The target is an antibiotic biosynthesis monooxygenase from an unclassified Streptomyces.

Target sequence: MIIERATFRIRAGEDDAFQGSFREAVRVISDADGLRSVRLARGVEHPGTYLALLEWDSVDDHMRFRSSEYFETWAGLLRPHYAAAPDAEHYAVVVETHPSERHDA

Starting nanobody, numbered sequentially along the chain: EVQLVESGGGLVQPGGSLRLSCAASGGTISTYFMGWFRQAPGKEREFVAAILVSGGGTAYADSVKGRFTISADNSKNTAYLQMNSLKPEDTAVYYCAKDDDWWRRDWGQGTLVTVSS

The two are predicted to dock like this:
């Protein structure tokens, strides 16, 4: 499993519009093969900064999305709101817990 | 803005090999996508192969998997496509693509590959 972390720096006054565009962008990619989850979080210390976390079954699934017209559409919906270049990093999961296990005593 | 120059296209017999190059200049060159796409006459542009320059992976269209290999030389800002076991169905204009640092996809002018006896 691959975790993709994307960081967005958003133009002042465009937070609501960006969040709306992000919801639309998620609809575009929701059927991508191997996409497990998408999460967008707003910075507490820096509210103009956003973190997106995407979980992929595999590197191949992520790369197919990254190469697709779905990515171009996704990126195009978000780009008008950028104050600075976004960036992304990828992490291989080396320790994994299932949701039902994290509450076991 | 990134400028892309493809080279290496030409006429080759079925079963032959070609190596395409895509040299990128301008823009920020770090952890970005580089890829190859192709368009045959009367058809839509289709994905061929891609690499994340930072080492995050590669991908191939099913139709070329095992025959084509994408690679990159970060010191030269260049991506390569090694095409082996070429078939007439591979005949197309091949386009290089690279994303800029705002994740906008830029395209080269294309290089023609013709696989014919």
């Amino acid at each position: 499993m691959i975790i993709e972390r994307a960081t967005f720096r958003i133009r002042a006054g465009e937070d609501d519009a960006f969040q709306g565009s992000f919801r639309e962008a998620v609809r575009v990619i929701s059927d991508a093969d191997g996409l497990r989850s998408v999460r967008l979080a707003r910075g507490v210390e820096h509210p103009g900064t956003y973190l997106a976390l995407l979980e992929w079954d595999s590197v191949d699934d992520h790369m197919r999305f990254r190469s697709s017209e779905y990515f171009e559409t996704w990126a195009g919906l978000l780009r008008p709101h950028y104050a600075a270049a976004p960036d992304a990093e990828h992490y291989a999961v080396v320790v994994e817990t299932h949701p039902s296990e994290r509450h076991d005593a | 803005e990134v400028q892309l120059v493809e080279s290496g296209g030409g006429l080759v017999q079925p079963g032959g090999s070609l190596r395409l190059s895509c040299a990128a200049s301008g823009g920020t060159i770090s952890t970005y996508f580089m890829g190859w796409f192709r368009q045959a006459p009367g058809k839509e542009r289709e994905f061929v192969a891609a690499i994340l320059v930072s080492g995050g992976g590669t991908a191939y269209a099913d139709s070329v998997k095992g025959r084509f290999t994408i690679s990159a030389d970060n010191s030269k800002n260049t991506a390569y496509l090694q095409m082996n076991s070429l078939k007439p169905e591979d005949t197309a204009v091949y386009y290089c693509a690279k994303d800029d640092d705002w994740w906008r996809r830029d395209w080269g002018q294309g290089t023609l590959v013709t696989v014919s006896s």

All structures and outcomes here are computed predictions, not laboratory measurements.

## Variant 1

The binder replacement G57L, in CDR2, increases predicted affinity. Glycine only grazes target M63, whereas leucine rests against target V59 and H90, probably adding useful nonpolar contact. This variant becomes the template.

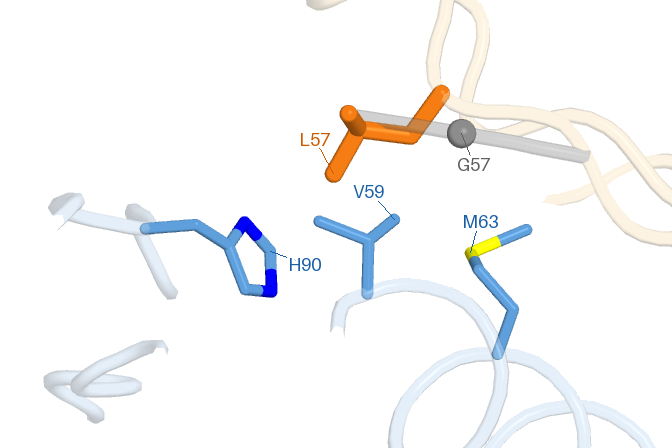
G57L near target V59, M63 and H90, with the old side chain gray, the new one orange and target residues blue. In every panel, a dashed line is a polar contact in that particular model; the discussion ignores those that don't recur across predictions.

## Variant 2

Combining Y32T and F33S in CDR1, T58S in CDR2 and D99P in CDR3 is expected to hurt greatly. The variant cannot be placed reliably on the target. In the template, binder Y32 hydrogen-bonds to the target A88 backbone, binder F33 lies against target R66 and S67, and binder D99 forms a salt bridge with R66. Losing any of these could contribute.

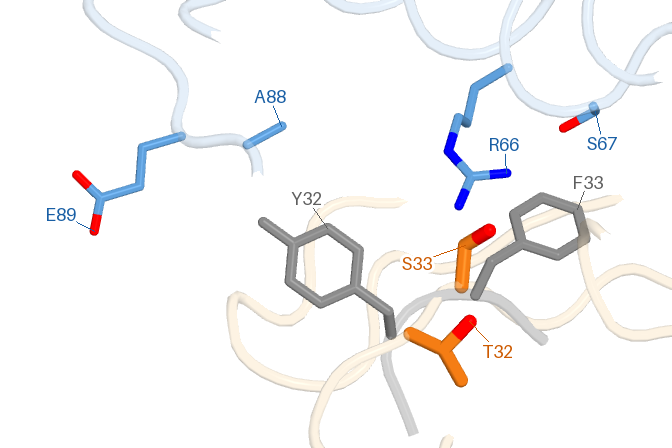
Y32T and F33S, overlaid on the template pose, with target R66, S67, A88 and E89.

## Variant 3

With L52I and L57I in CDR2 and D99E in CDR3, predicted binding is much weaker. Binder I52 still meets target M63, but I57 trades target V59 and H90 for M63. Binder E99 keeps the salt bridge to target R66 and reaches target F71, while binder Y32 loses its hydrogen bond to target A88. Side-chain shape and length appear to matter even when the chemistry is conserved.

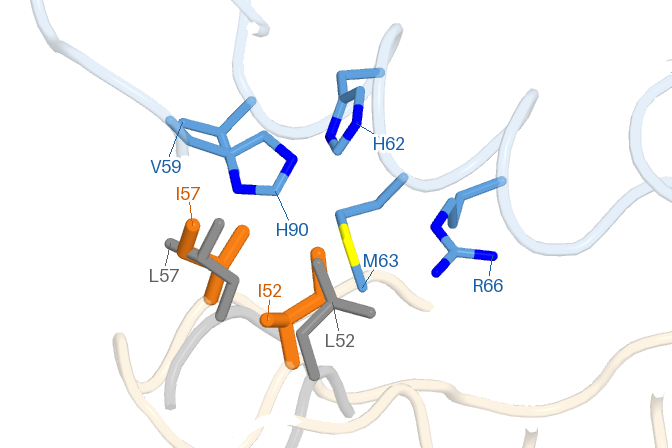
L52I and L57I with target V59, H62, M63, R66 and H90.

## Variant 4

D101E, in CDR3, leaves predicted affinity essentially unchanged. Either acid touches target A85, which offers no charge to pair with. Binder Y32 stops packing against target A88 at no evident cost. The template is kept.

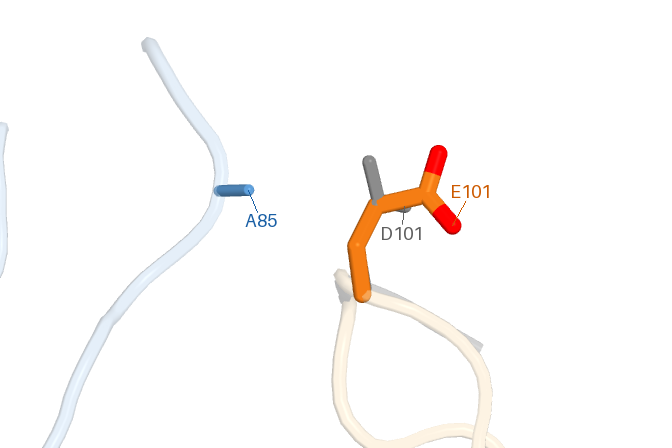
D101E beside target A85.

## Variant 5

Y32S in CDR1, I51Y in CDR2 and D101I in CDR3 together outperform the template in silico. Binder S32 gives up the tyrosine's contacts with target A88, position 51 remains at the fringe of target M63, and I101 still meets target A85. A nonpolar side chain may suit that alanine, but the contacts do not clearly explain the gain. All three replacements enter the template.

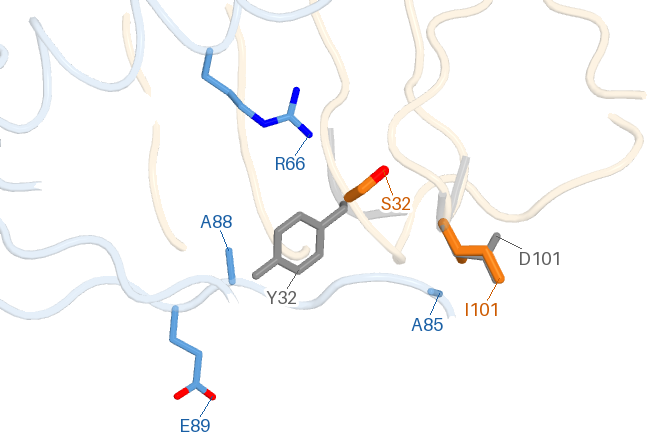
Y32S and D101I with target R66, A85, A88 and E89.

## Variant 6

F33P in CDR1, L57N in CDR2 and I101F in CDR3 are predicted to destabilize the complex severely. No dependable pose emerges. Proline removes the ring beside target R66 and S67 and constrains the loop, while asparagine is polar where leucine met target M63 and H90. Either is a plausible cause, as is added bulk near target A85.

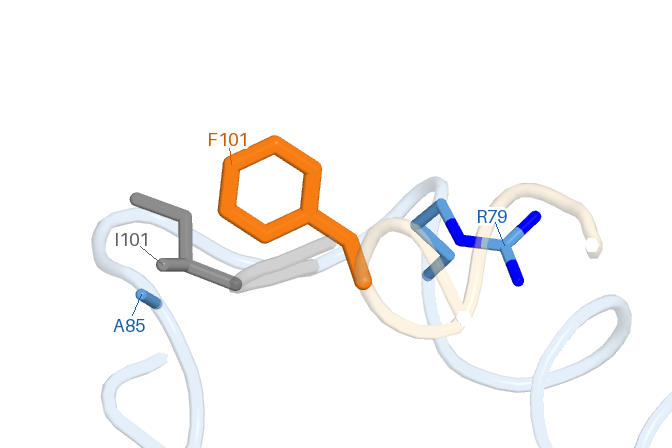
I101F, overlaid on the template pose, with target R79 and A85.

## Variant 7

Predicted affinity decreases with S32Y in CDR1 plus A50I and Y51W in CDR2. The restored binder Y32 contacts target R66 and A88, I50 sits closer against target M63 and S67, and W51 stays peripheral. Binder framework F47 also reaches target R64. The added contacts do not account for the decline, though the larger side chains may crowd the loops.

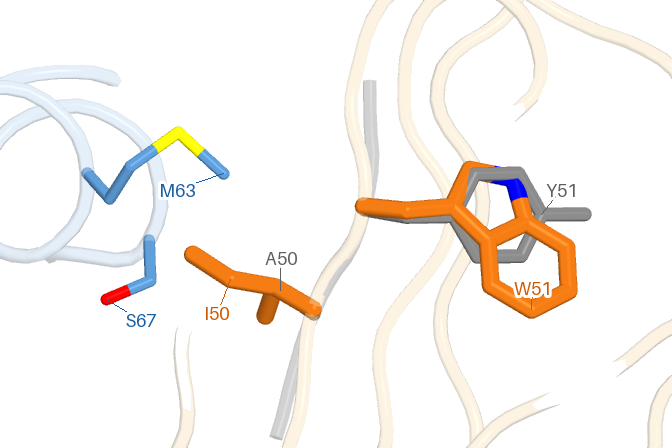
A50I and Y51W with target M63 and S67.

## Variant 8

A variant carrying F33Q in CDR1, Y51I in CDR2 and I101Y in CDR3 underperforms by a wide margin in silico. Binder Q33 hydrogen-bonds to target S67 and meets M63 and R66, but lacks an aromatic face. Binder I51 stays peripheral, and Y101 only skims target A85 and P86. Binder L57 also loses target H90, and binder W103 loses target D87. New contacts with target D60 and R64 apparently do not compensate.

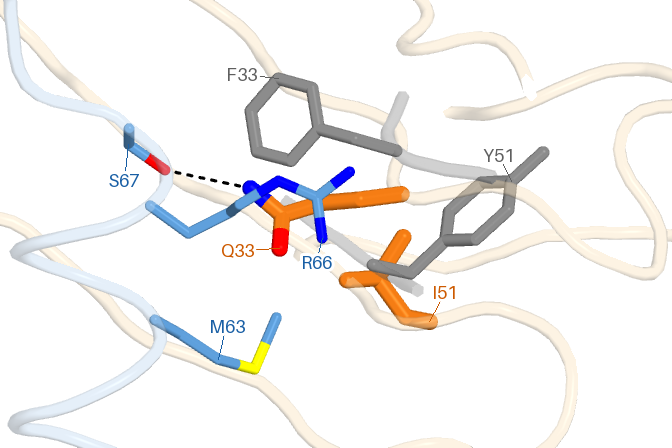
F33Q and Y51I with target M63, R66 and S67.

## Variant 9

F33Y alone, in CDR1, makes little difference to predicted binding. The ring stays against target R66 and S67, and tyrosine adds a hydrogen bond to S67. That bond may merely repay the cost of removing water from the polar groups. The template retains F33.

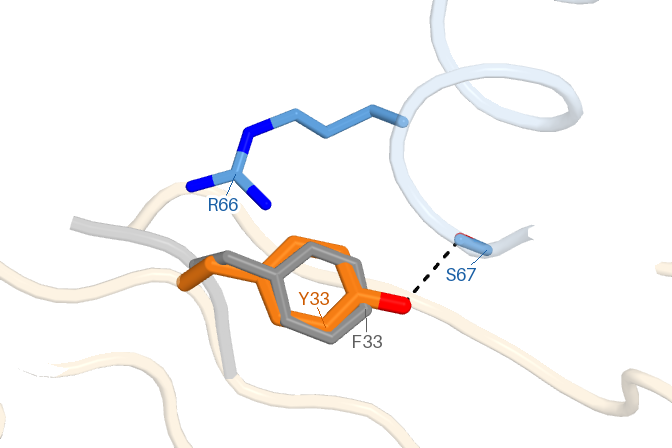
F33Y with target R66 and S67.

## Variant 10

Predicted affinity decreases sharply when L52Y in CDR2 accompanies D99E, W102E and W103R in CDR3. The binding pose becomes uncertain. In the template, binder W102 covers target R79, Y82, A84 and A85, while binder W103 nestles among target F8, F71, W74, P86, D87 and A88. Charged side chains probably suit these largely nonpolar surfaces poorly, although the other two replacements may share responsibility.

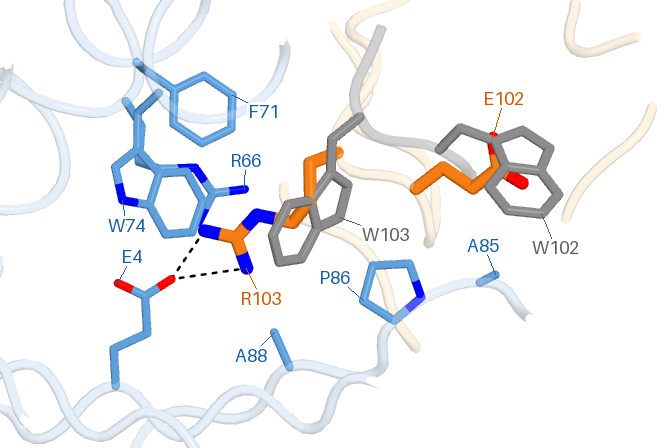
W103R and W102E with target residues including F71, W74, A85, P86 and A88.

## Variant 11

L57F and A59V in CDR2, with D99G and I101F in CDR3, make predicted binding far weaker. The complex has no well-defined arrangement. Glycine cannot form the salt bridge to target R66, and the other replacements add bulk near target M63, H90 and A85. These effects cannot be separated.

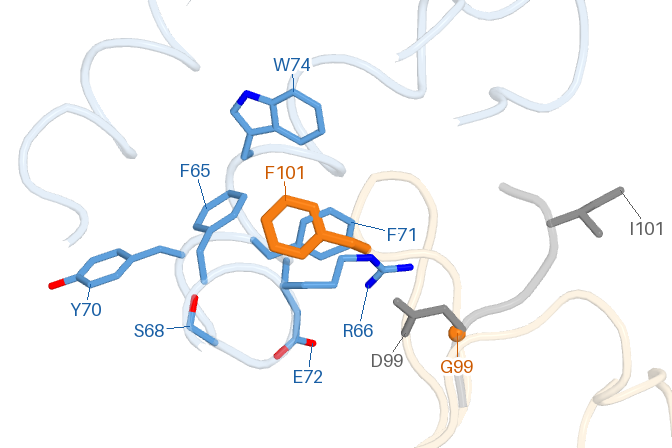
I101F and D99G, overlaid on the template pose, with target residues including R66, F71, E72 and W74.

## Variant 12

W102Y, in CDR3, is predicted to be roughly neutral. Tyrosine preserves the backbone hydrogen bond to target R79 and the packing against R79, Y82 and A85, losing only A84. A smaller aromatic ring seems sufficient here. The template is unchanged.

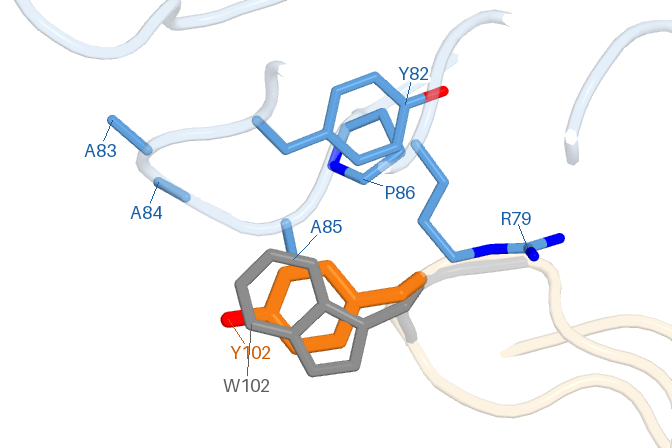
W102Y with target R79, Y82, A84, A85 and P86.

## Variant 13

The single CDR3 replacement D99Y is predicted to destabilize the complex substantially. Tyrosine hydrogen-bonds to target E72 and the R66 backbone and meets F71, but the salt bridge to R66 disappears. Binder R105 also loses its hydrogen bond to that backbone, while gaining a salt bridge with target E69. A compact acid paired with target R66 appears more valuable than the new contacts.

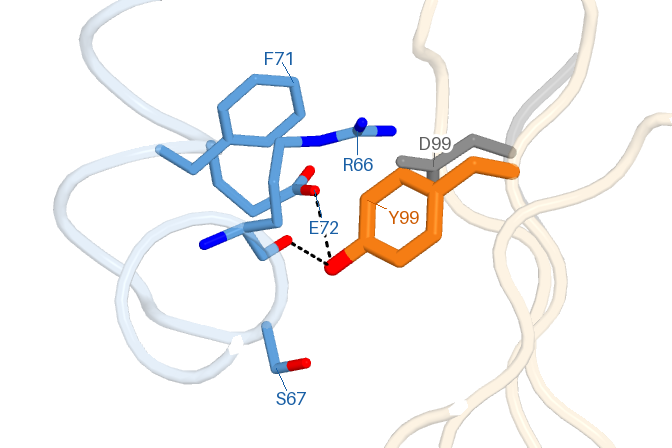
D99Y with target R66, S67, F71 and E72.

## Variant 14

F33W in CDR1, L52F in CDR2, and W103F and R105Y in CDR3 are together expected to hurt considerably. No trustworthy pose results. Phenylalanine may underfill the site of binder W103, and tyrosine lacks the charge of binder R105, which lies beside target E72 and hydrogen-bonds to the target backbone at R66 and S67. Larger side chains at binder positions 33 and 52 could also clash.

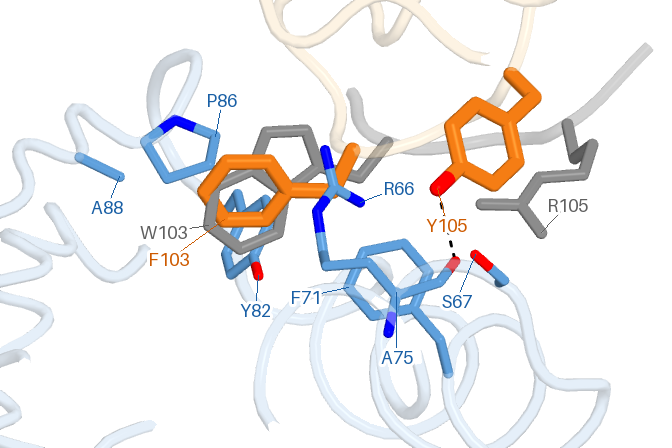
W103F and R105Y with target residues including R66, S67, F71 and P86.

## Variant 15

With F33Y in CDR1, G55A in CDR2, and I101D and W102F in CDR3, predicted binding is stronger. Binder Y33 again hydrogen-bonds to target S67, A55 brushes target H90, and D101 lightly touches target A85 and P86. Binder F102 keeps the tryptophan's contacts. F33Y was neutral alone, so the gain probably involves the other replacements or their combination, but the contacts single out none. This variant becomes the template.

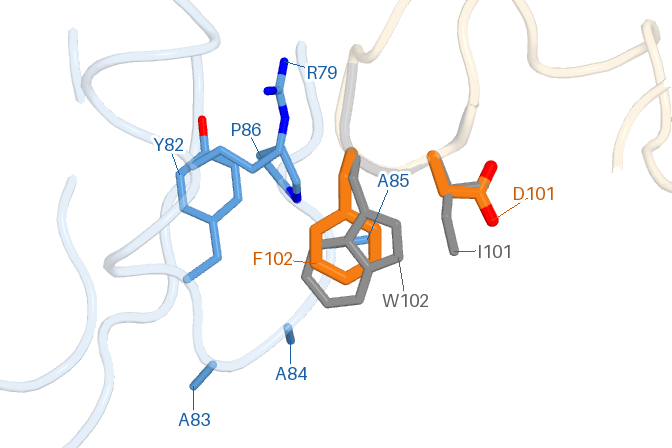
W102F and I101D with target R79, Y82, A84, A85 and P86.

## Variant 16

The CDR3 replacements D101M, F102Q, R104Y and R105K greatly decrease predicted affinity. The pose shifts, and binder M101 makes only glancing contacts. Binder Q102 still touches target R79 but loses the backbone hydrogen bond and the packing against Y82, A84 and A85. Binder Y104 leaves target R79 for S67, which binder Y33 no longer contacts. Despite its charge, binder K105 keeps neither the salt bridge to target E72 nor the backbone hydrogen bonds.

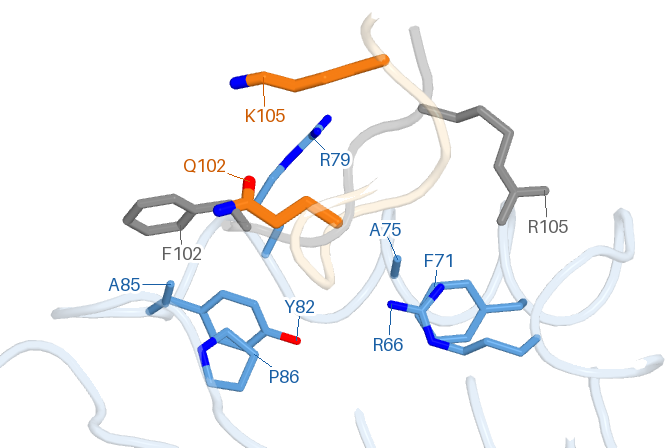
F102Q and R105K with target residues including R66, F71, R79, Y82 and A85.

## Final design

Variant 15 is the best overall, with a confidently modelled interface and far stronger predicted binding than the start. It carries Y32S, F33Y, I51Y, G55A, G57L and W102F, with position 101 back to aspartate.

Final sequence: EVQLVESGGGLVQPGGSLRLSCAASGGTISTSYMGWFRQAPGKEREFVAAYLVSAGLTAYADSVKGRFTISADNSKNTAYLQMNSLKPEDTAVYYCAKDDDFWRRDWGQGTLVTVSS

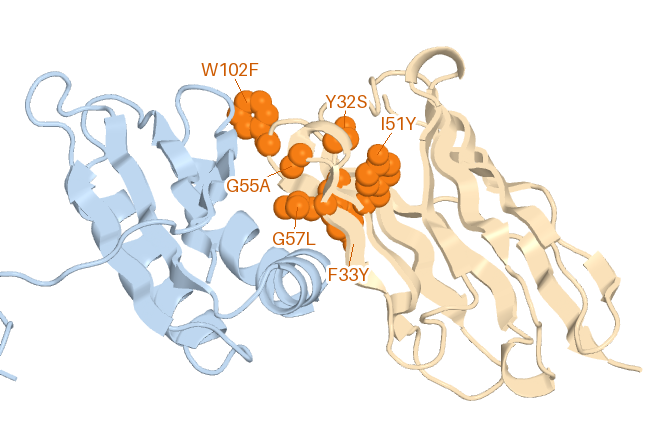
The final complex, with the target pale blue, the binder pale orange and side chains that differ from the start as orange spheres.

## What the predictions favor

In CDR3, the predictions favor binder W103 against target F8, F71, W74 and P86, and an aromatic residue at binder position 102 over target R79, Y82 and A85. Binder D99 pairs with target R66, and binder R105 with target E72 and the nearby backbone. Every variant altering D99, W103 or R105 fares much worse, though only D99 is tested alone.

Along the target helix spanning V59 to S67, the preferred binder residues are phenylalanine or tyrosine at 33, against target R66 and S67, and leucine at 52 and 57, near target M63. Binder L57, which also reaches target V59 and H90, is the only replacement shown to help alone. Binder position 101 tolerates aspartate, glutamate or isoleucine.

The predictions argue against removing the acid at binder position 99. Less directly, they disfavor losing the rings at 33, 102 or 103, and adding bulk at 50, 52 or 101. Extra contacts or hydrogen bonds do not by themselves ensure stronger predicted binding.